The target was a STAS domain-containing protein from Actinoplanes, and the sequence used may represent just one of its domains.

Target sequence: MAEHPSGIIVDLRDLNDLDAASTSMWLAASRAASLLRPPAQLVLSMPPTRRLASHLRRLGAVRFLPIYPTVEQARVAVASRLPPSGGG

Starting binder, a 76-residue minibinder: SISIDENGNPIGFIDEFELTEEDKKELEEQKESLPEEIREILDDMEETIDELGDLSEEQISLMYGVILAIIEFALQ

Folding the sequences together gives this model.
């Protein structure tokens, strides 16, 4: 009866900072995941100081593509559908 | 890769991924069985990866890992 949404957690903490130009790829991934049946929530895990993270927040995109500092916070949010935390 | 949480819900974890040519071939084959709207989005993602040009091997592999995870969820 009670079904939880699926999630896809992308751990970017160990990768070099991605260029803001990659933003369209991440937004497309989020859109594709939302078209799944049942829908999946795509979330990113990376330090809030990453250029990609700052760019996505500046665009107001975190409503569709939430960002969390740690994988554990991302896991909790996906399981409970919490909005992304506002500060580090 | 895809794991199951404590409630039985599938969760994909994409952190490090070794992308092979066989993975790319499987991606192309599996993509053809997807709804067209999803397939078009995945095609756009692949094109974006090619156009970015400055990606490391690890970054490319991780982005493809995301594509593969979406495909796996779509086919389950």
């Amino acid at each position: 009866m009670a079904e939880h949404p699926s999630g896809i957690i992308v751990d970017l903490r160990d990768l070099n900072d991605l260029d803001a130009a990659s933003t369209s790829m991440w937004l497309a991934a989020s859109r594709a995941a939302s078209l799944l049946r049942p829908p999946a929530q795509l979330v990113l895990s990376m330090p809030p100081t990453r250029r990609l993270a700052s760019h996505l927040r500046r665009l107001g995109a975190v409503r569709f593509l939430p960002i969390y500092p740690t994988v554990e916070q991302a896991r909790v949010a996906v399981a409970s559908r919490l909005p992304p935390s506002g500060g580090g | 890769s895809i794991s199951i949480d404590e409630n039985g819900n599938p969760i994909g974890f994409i952190d490090e991924f070794e992308l092979t040519e066989e993975d790319k071939k499987e991606l192309e084959e599996q993509k053809e069985s997807l709804p067209e709207e999803i397939r078009e989005i995945l095609d756009d993602m692949e094109e974006t990866i090619d156009e970015l040009g400055d990606l490391s091997e690890e970054q490319i592999s991780l982005m493809y890992g995301v594509i593969l995870a979406i495909i796996e969820f779509a086919l389950q």

The site on the target comprised an exposed strand (S6 to D11), the loop after it (L12 to A21) and a largely nonpolar helical face (S22 to L35), with V71, R75 and V78 flanking the strand. The starting binder laid its second strand alongside the target's, hydrogen bonding through the backbone of G12 and I14, while its second and third helices covered the nonpolar face.

All structures and effects on binding described here were computational predictions, plausible perhaps, but never measured. Each candidate added mutations to the baseline, the best design up to that point, and was compared with it. Mutations always refer to the binder.

## Candidate 1

With F13E/T48L/L55F, predicted affinity rose. On the binder's strand, F13 had lain against target I9 and V71; glutamate kept the I9 contact and formed a salt bridge with target R75. In the second helix, L48 reached target S24 as well as M25. Loop residue L55 had only grazed target L18, whereas the larger phenylalanine rested on target L15 and D17. Any of these could have helped, and all three entered the baseline.

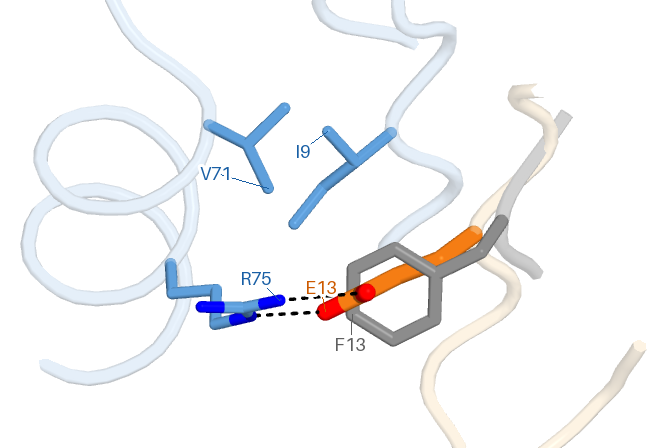
F13E beside target I9, V71 and R75, with the old side chain in gray, the new one in orange and target residues in blue. Throughout, dashed lines are the polar contacts of just the one model drawn; only those that persist from model to model count as bonds in the text.

## Candidate 2

I14V/I41V/Q59D left predicted affinity about level. V14 lost the isoleucine's backbone hydrogen bonds to target I9 and D11, while V41 still met target A28, R31 and A32 despite being shorter. In the third helix, D59 stayed against target L15 and bonded to the backbone of target N16 instead of D14. Losses and gains may have offset each other, and the baseline stood.

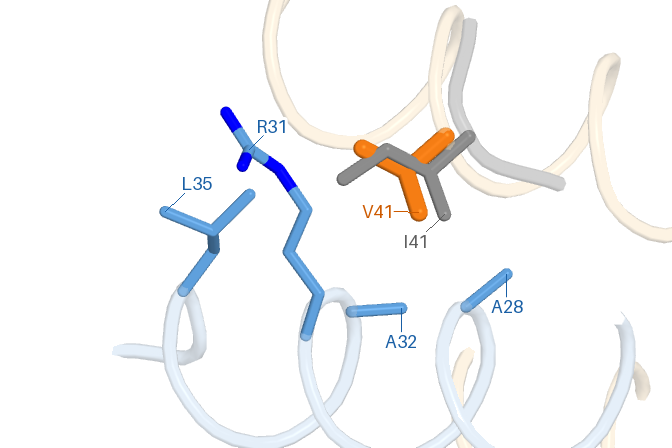
I41V with target A28, R31, A32 and L35.

## Candidate 3

D15E/L48D/F55M scored below the baseline. E15 drew away from target D11, ending a like-charge encounter, but M55 gave up the ring's contacts with target L15 and D17. D48 remained by target S24 and M25 and hydrogen bonded to the M25 backbone. That bond may not have repaid the cost of placing a charge against methionine.

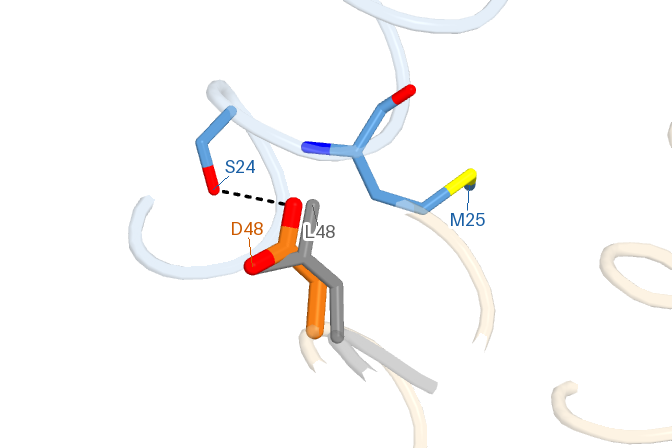
L48D next to target S24 and M25.

## Candidate 4

Predicted affinity fell with N9L/I49V/L62V. Binder position 9 exchanged target H4 for A79, and the shortened V49 hardly reached target M25. V62 touched target L15, where leucine had skimmed V10, D11 and L12. Binder F55 also slid from target L15 and D17 to S22, so looser packing around the target's loop and helix was a possible cause.

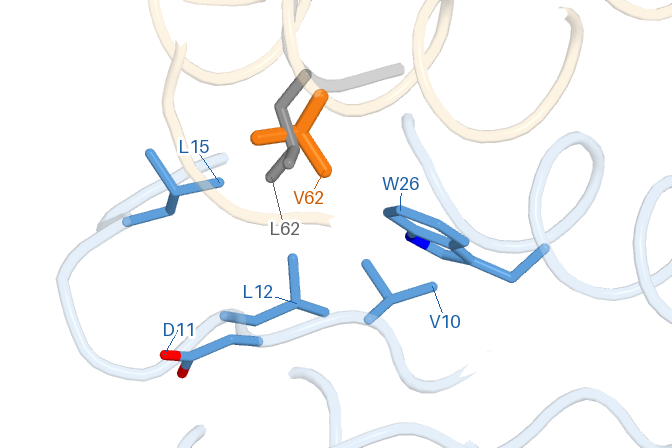
L62V among target V10, D11, L12, L15 and W26.

## Candidate 5

D15S/I38V/Q59D increased predicted affinity. Serine kept the contact with target D11 without setting one carboxylate beside another. V38 preserved the isoleucine's contacts with target L35 and L36, and D59 again bonded to the backbone of target N16, while binder F55 extended to target A21 and S22. Since Q59D had also appeared in a neutral candidate, relief of charge repulsion was an attractive but unproven explanation. All three mutations were carried forward.

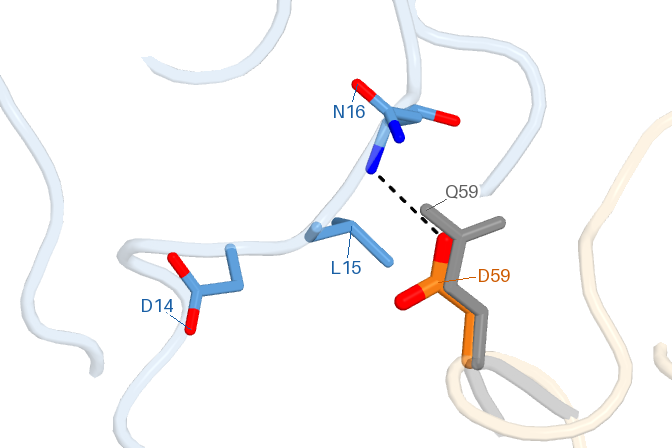
Q59D alongside target D14, L15 and N16.

## Candidate 6

For E13D/E37R/D59E, predicted affinity decreased. D13 lost both target I9 and the salt bridge to target R75, presumably for lack of reach. R37 only brushed target L35, which the glutamate had leaned on, while E59 reproduced the aspartate's contacts. The binder also moved, breaking the backbone pairing of G12 and I14 with target G7 and I9.

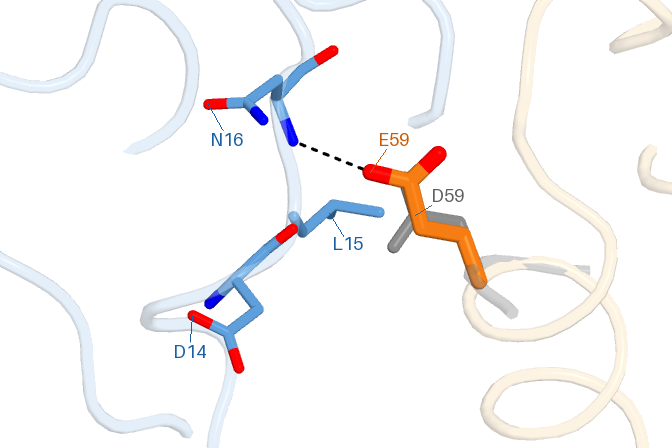
D59E near target D14, L15 and N16.

## Candidate 7

N9Q/L62T lowered predicted affinity. Neither residue at binder position 9 held a lasting contact, and T62, like leucine, only skirted target V10 and L12. Yet the binder repositioned: its N-terminal S1 and S3 paired with the target strand, and G12 let go. The mutated residues' own contacts did not explain this rearrangement.

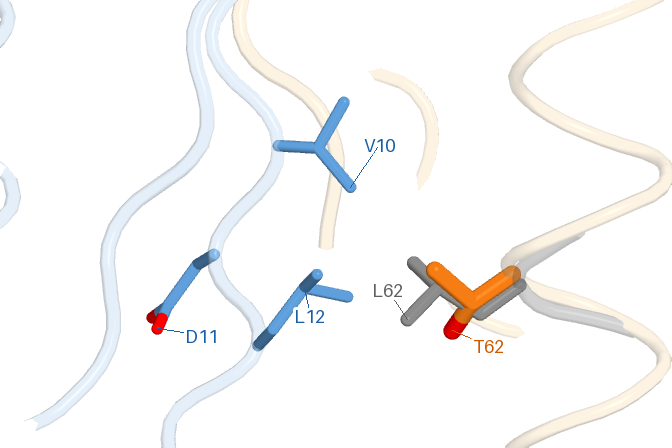
L62T with target V10, D11 and L12.

## Candidate 8

S15Y/M45F/F55V sent predicted affinity sharply down. Y15 left target D11, and V55 lost the whole patch that phenylalanine had covered, target L15, D17, A21 and S22. In the second helix, F45 touched target M25 and A29 rather than A28 and A29. A rigid ring may have fitted poorly over these alanines, compounding the loss at 55, though the effects could not be separated.

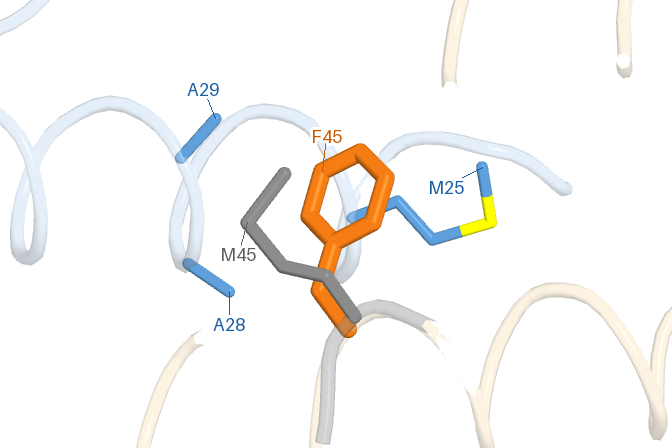
M45F facing target M25, A28 and A29.

## Candidate 9

V38L/M45V/D59W scored below the baseline. L38 moved from target L35 and L36 to A32, and V45 traded target A29 for M25. Tryptophan spread across target L12, L15, N16, D17 and W26 while keeping the backbone bond to N16. Meanwhile, binder I41, F55 and I70 lost target A28, L15 and A29, respectively, suggesting that the added surface came at the expense of existing packing.

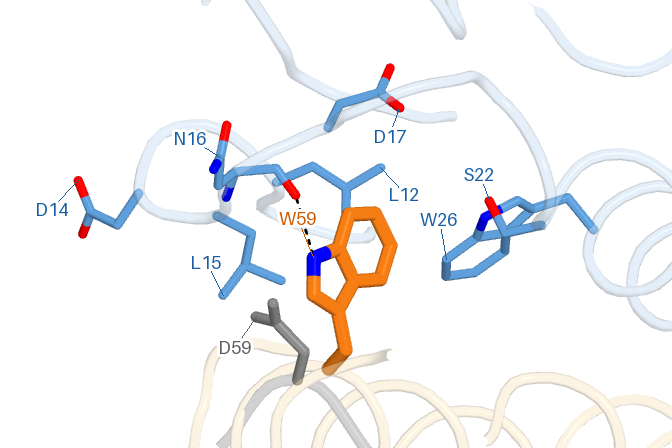
D59W amid target L12, D14, L15, N16, D17, S22 and W26.

## Candidate 10

Predicted affinity was essentially unchanged by I70L/F73R/A74F in the third helix. L70 kept target A29 but swapped A32 and L36 for I8 and A33. F74 covered target A32, L35 and L36, where alanine had scarcely reached L36. R73 stayed against target I8, like the phenylalanine, and added hydrogen bonds to target S6 and the G7 backbone. This seemed an equivalent way to cover the region, and it was not adopted.

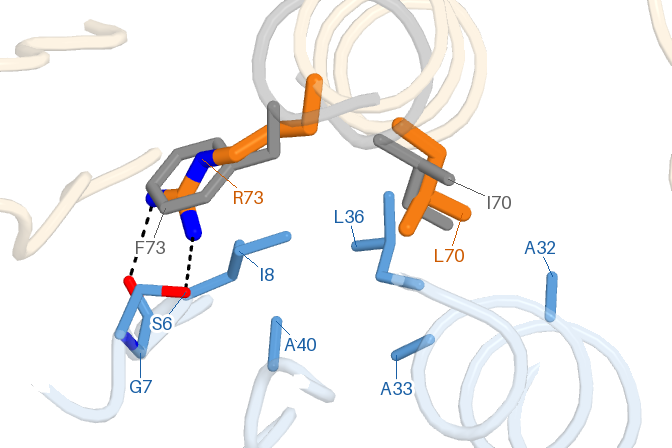
F73R and I70L with target S6, G7, I8, A32, A33, L36 and A40.

## Candidate 11

S61D/A69L raised predicted affinity. Position 61 stayed clear of the target as either serine or aspartate. A69 had been almost out of reach of target I8, whereas leucine settled against it. Better hydrophobic cover of the target strand was the likelier explanation, although an indirect effect of D61 remained possible. Both mutations joined the baseline.

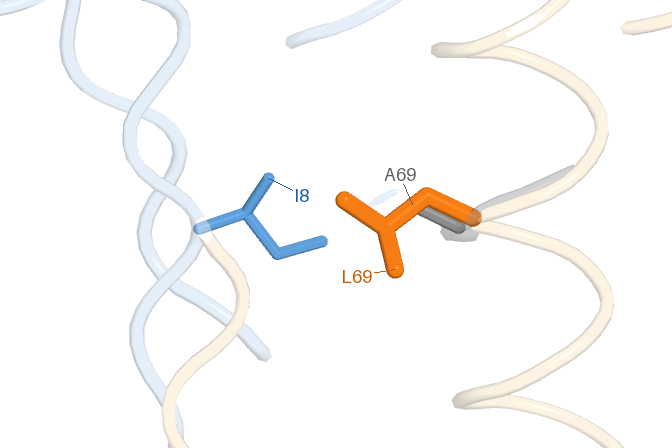
A69L beside target I8.

## Candidate 12

Predicted affinity dropped with I14V/L69V/F73M. This time V14 retained the backbone bonds to target I9 and D11 and the contact with V10. V69 and M73 both still touched target I8, but position 73 lost target S6, and binder V38 lost target L36. The smaller side chains may have enclosed the strand less completely.

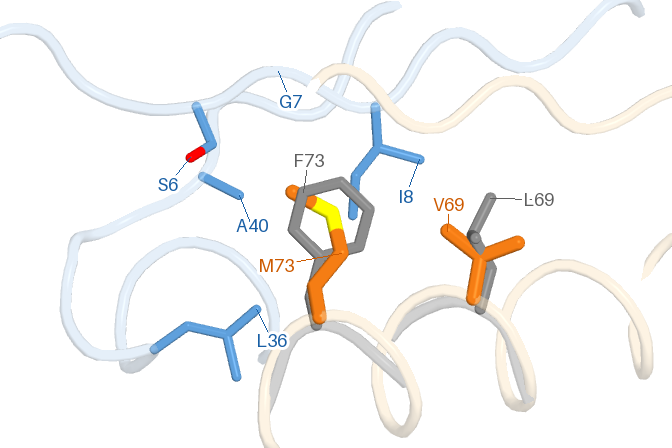
F73M and L69V with target S6, G7, I8, L36 and A40.

## Candidate 13

E13R/E37D/F55V decreased predicted affinity. Reversing the charge at 13 removed the salt bridge to target R75, and the arginine lay against target V71 instead of I9. D37 maintained the contact with target L35. V55 reached only target L18, abandoning the ring's broader patch. The changes at 13 and 55 were both credible causes.

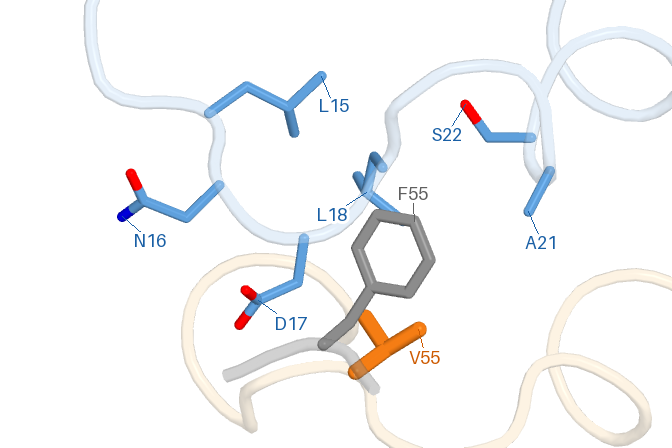
F55V near target L15, N16, D17, L18, A21 and S22.

## Candidate 14

P10N/E37V/I41L scored about even with the baseline. Proline had rested on target S6; asparagine, which has the backbone NH that proline lacks, made a backbone hydrogen bond with target G7. V37 kept target L35, and L41 kept target R31 and A32 but lost A28. These modest exchanges brought no net predicted benefit and were not kept.

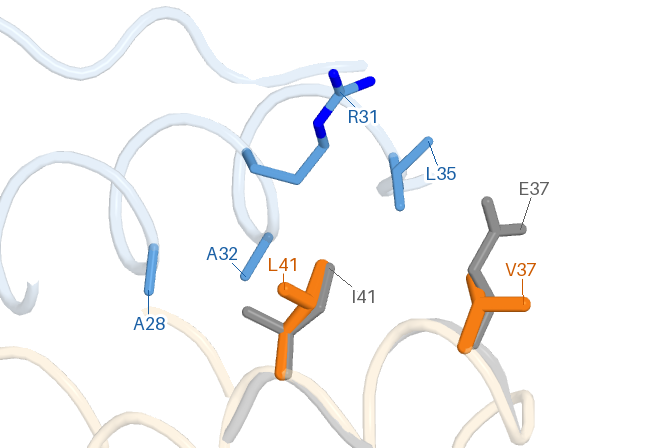
I41L and E37V against target A28, R31, A32 and L35.

## Candidate 15

With E13D/V38N/F73L, predicted affinity fell. D13 again lost target I9 and R75. Polar N38 made only a faint contact with target L35, where valine had engaged both L35 and L36, and L73 kept target I8 while exchanging S6 for L36. The binder shifted, with S1 and S3 pairing to the target strand as G12 and I14 lost bonds to it. Both E13D candidates had moved, hinting that glutamate helped anchor the strand.

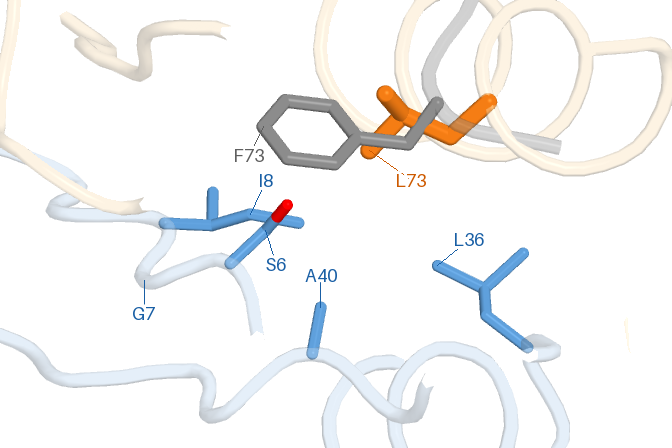
F73L with target S6, G7, I8, L36 and A40.

## Candidate 16

I14V/F55L scored below the baseline. V14 preserved the isoleucine's backbone bonds and its contact with target V10. L55, however, merely grazed target N16, in place of the ring's contacts with L15, D17, A21 and S22. As I14V had once been part of a neutral candidate, losing the phenylalanine was the more probable cause.

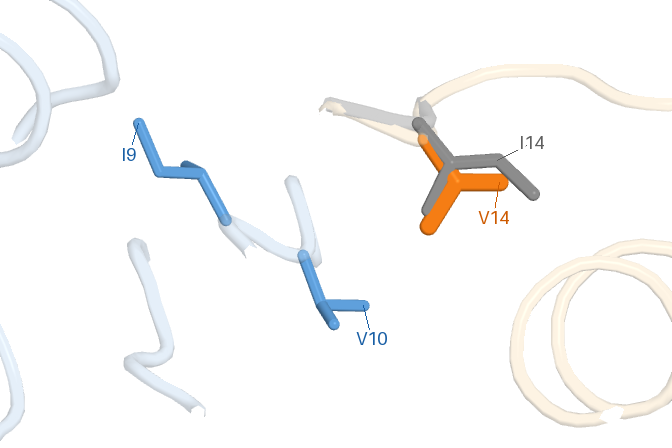
I14V beside target I9 and V10.

## The resulting design

Candidate 11 was the best overall, carrying F13E/D15S/I38V/T48L/L55F/Q59D/S61D/A69L. Its predicted affinity was far above that of the start, and its interface was modelled with confidence.

Final sequence: SISIDENGNPIGEISEFELTEEDKKELEEQKESLPEEVREILDDMEELIDELGDFSEEDIDLMYGVILLIIEFALQ

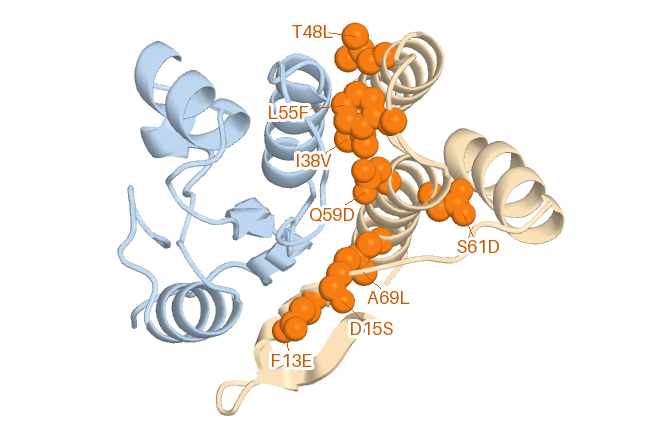
The final complex, with the target in pale blue, the binder in pale orange and side chains that differ from the start as orange spheres.

## What the predictions favored

Because mutations were always tried in groups, these preferences were inferences. Along the target strand, the predictions favored backbone pairing through binder G12 and I14, glutamate at 13 to reach target R75, and a small neutral residue at 15 beside target D11. Leucine at 69 and phenylalanine at 73 covered target I8, although arginine at 73 was tolerated alongside other changes.

At the target loop, they favored phenylalanine at binder position 55, where every candidate replacing it scored lower, with aspartate at 59 bonding to the target N16 backbone. The target's helical face was suited by nonpolar, mostly aliphatic binder residues: V38 by L35 and L36, I41, M45 and I70 over the alanines, and L48, I49, M63 and V66 around M25 and W26. Positions 37 and 41 allowed some variation.

The predictions argued against shortening or reversing the charge at 13, removing the ring at 55, putting polar residues at 38 or 48, and shrinking 49, 62 or 69. Candidates with bulky aromatics at 15, 45 or 59 also scored lower, even when the new ring touched more of the target.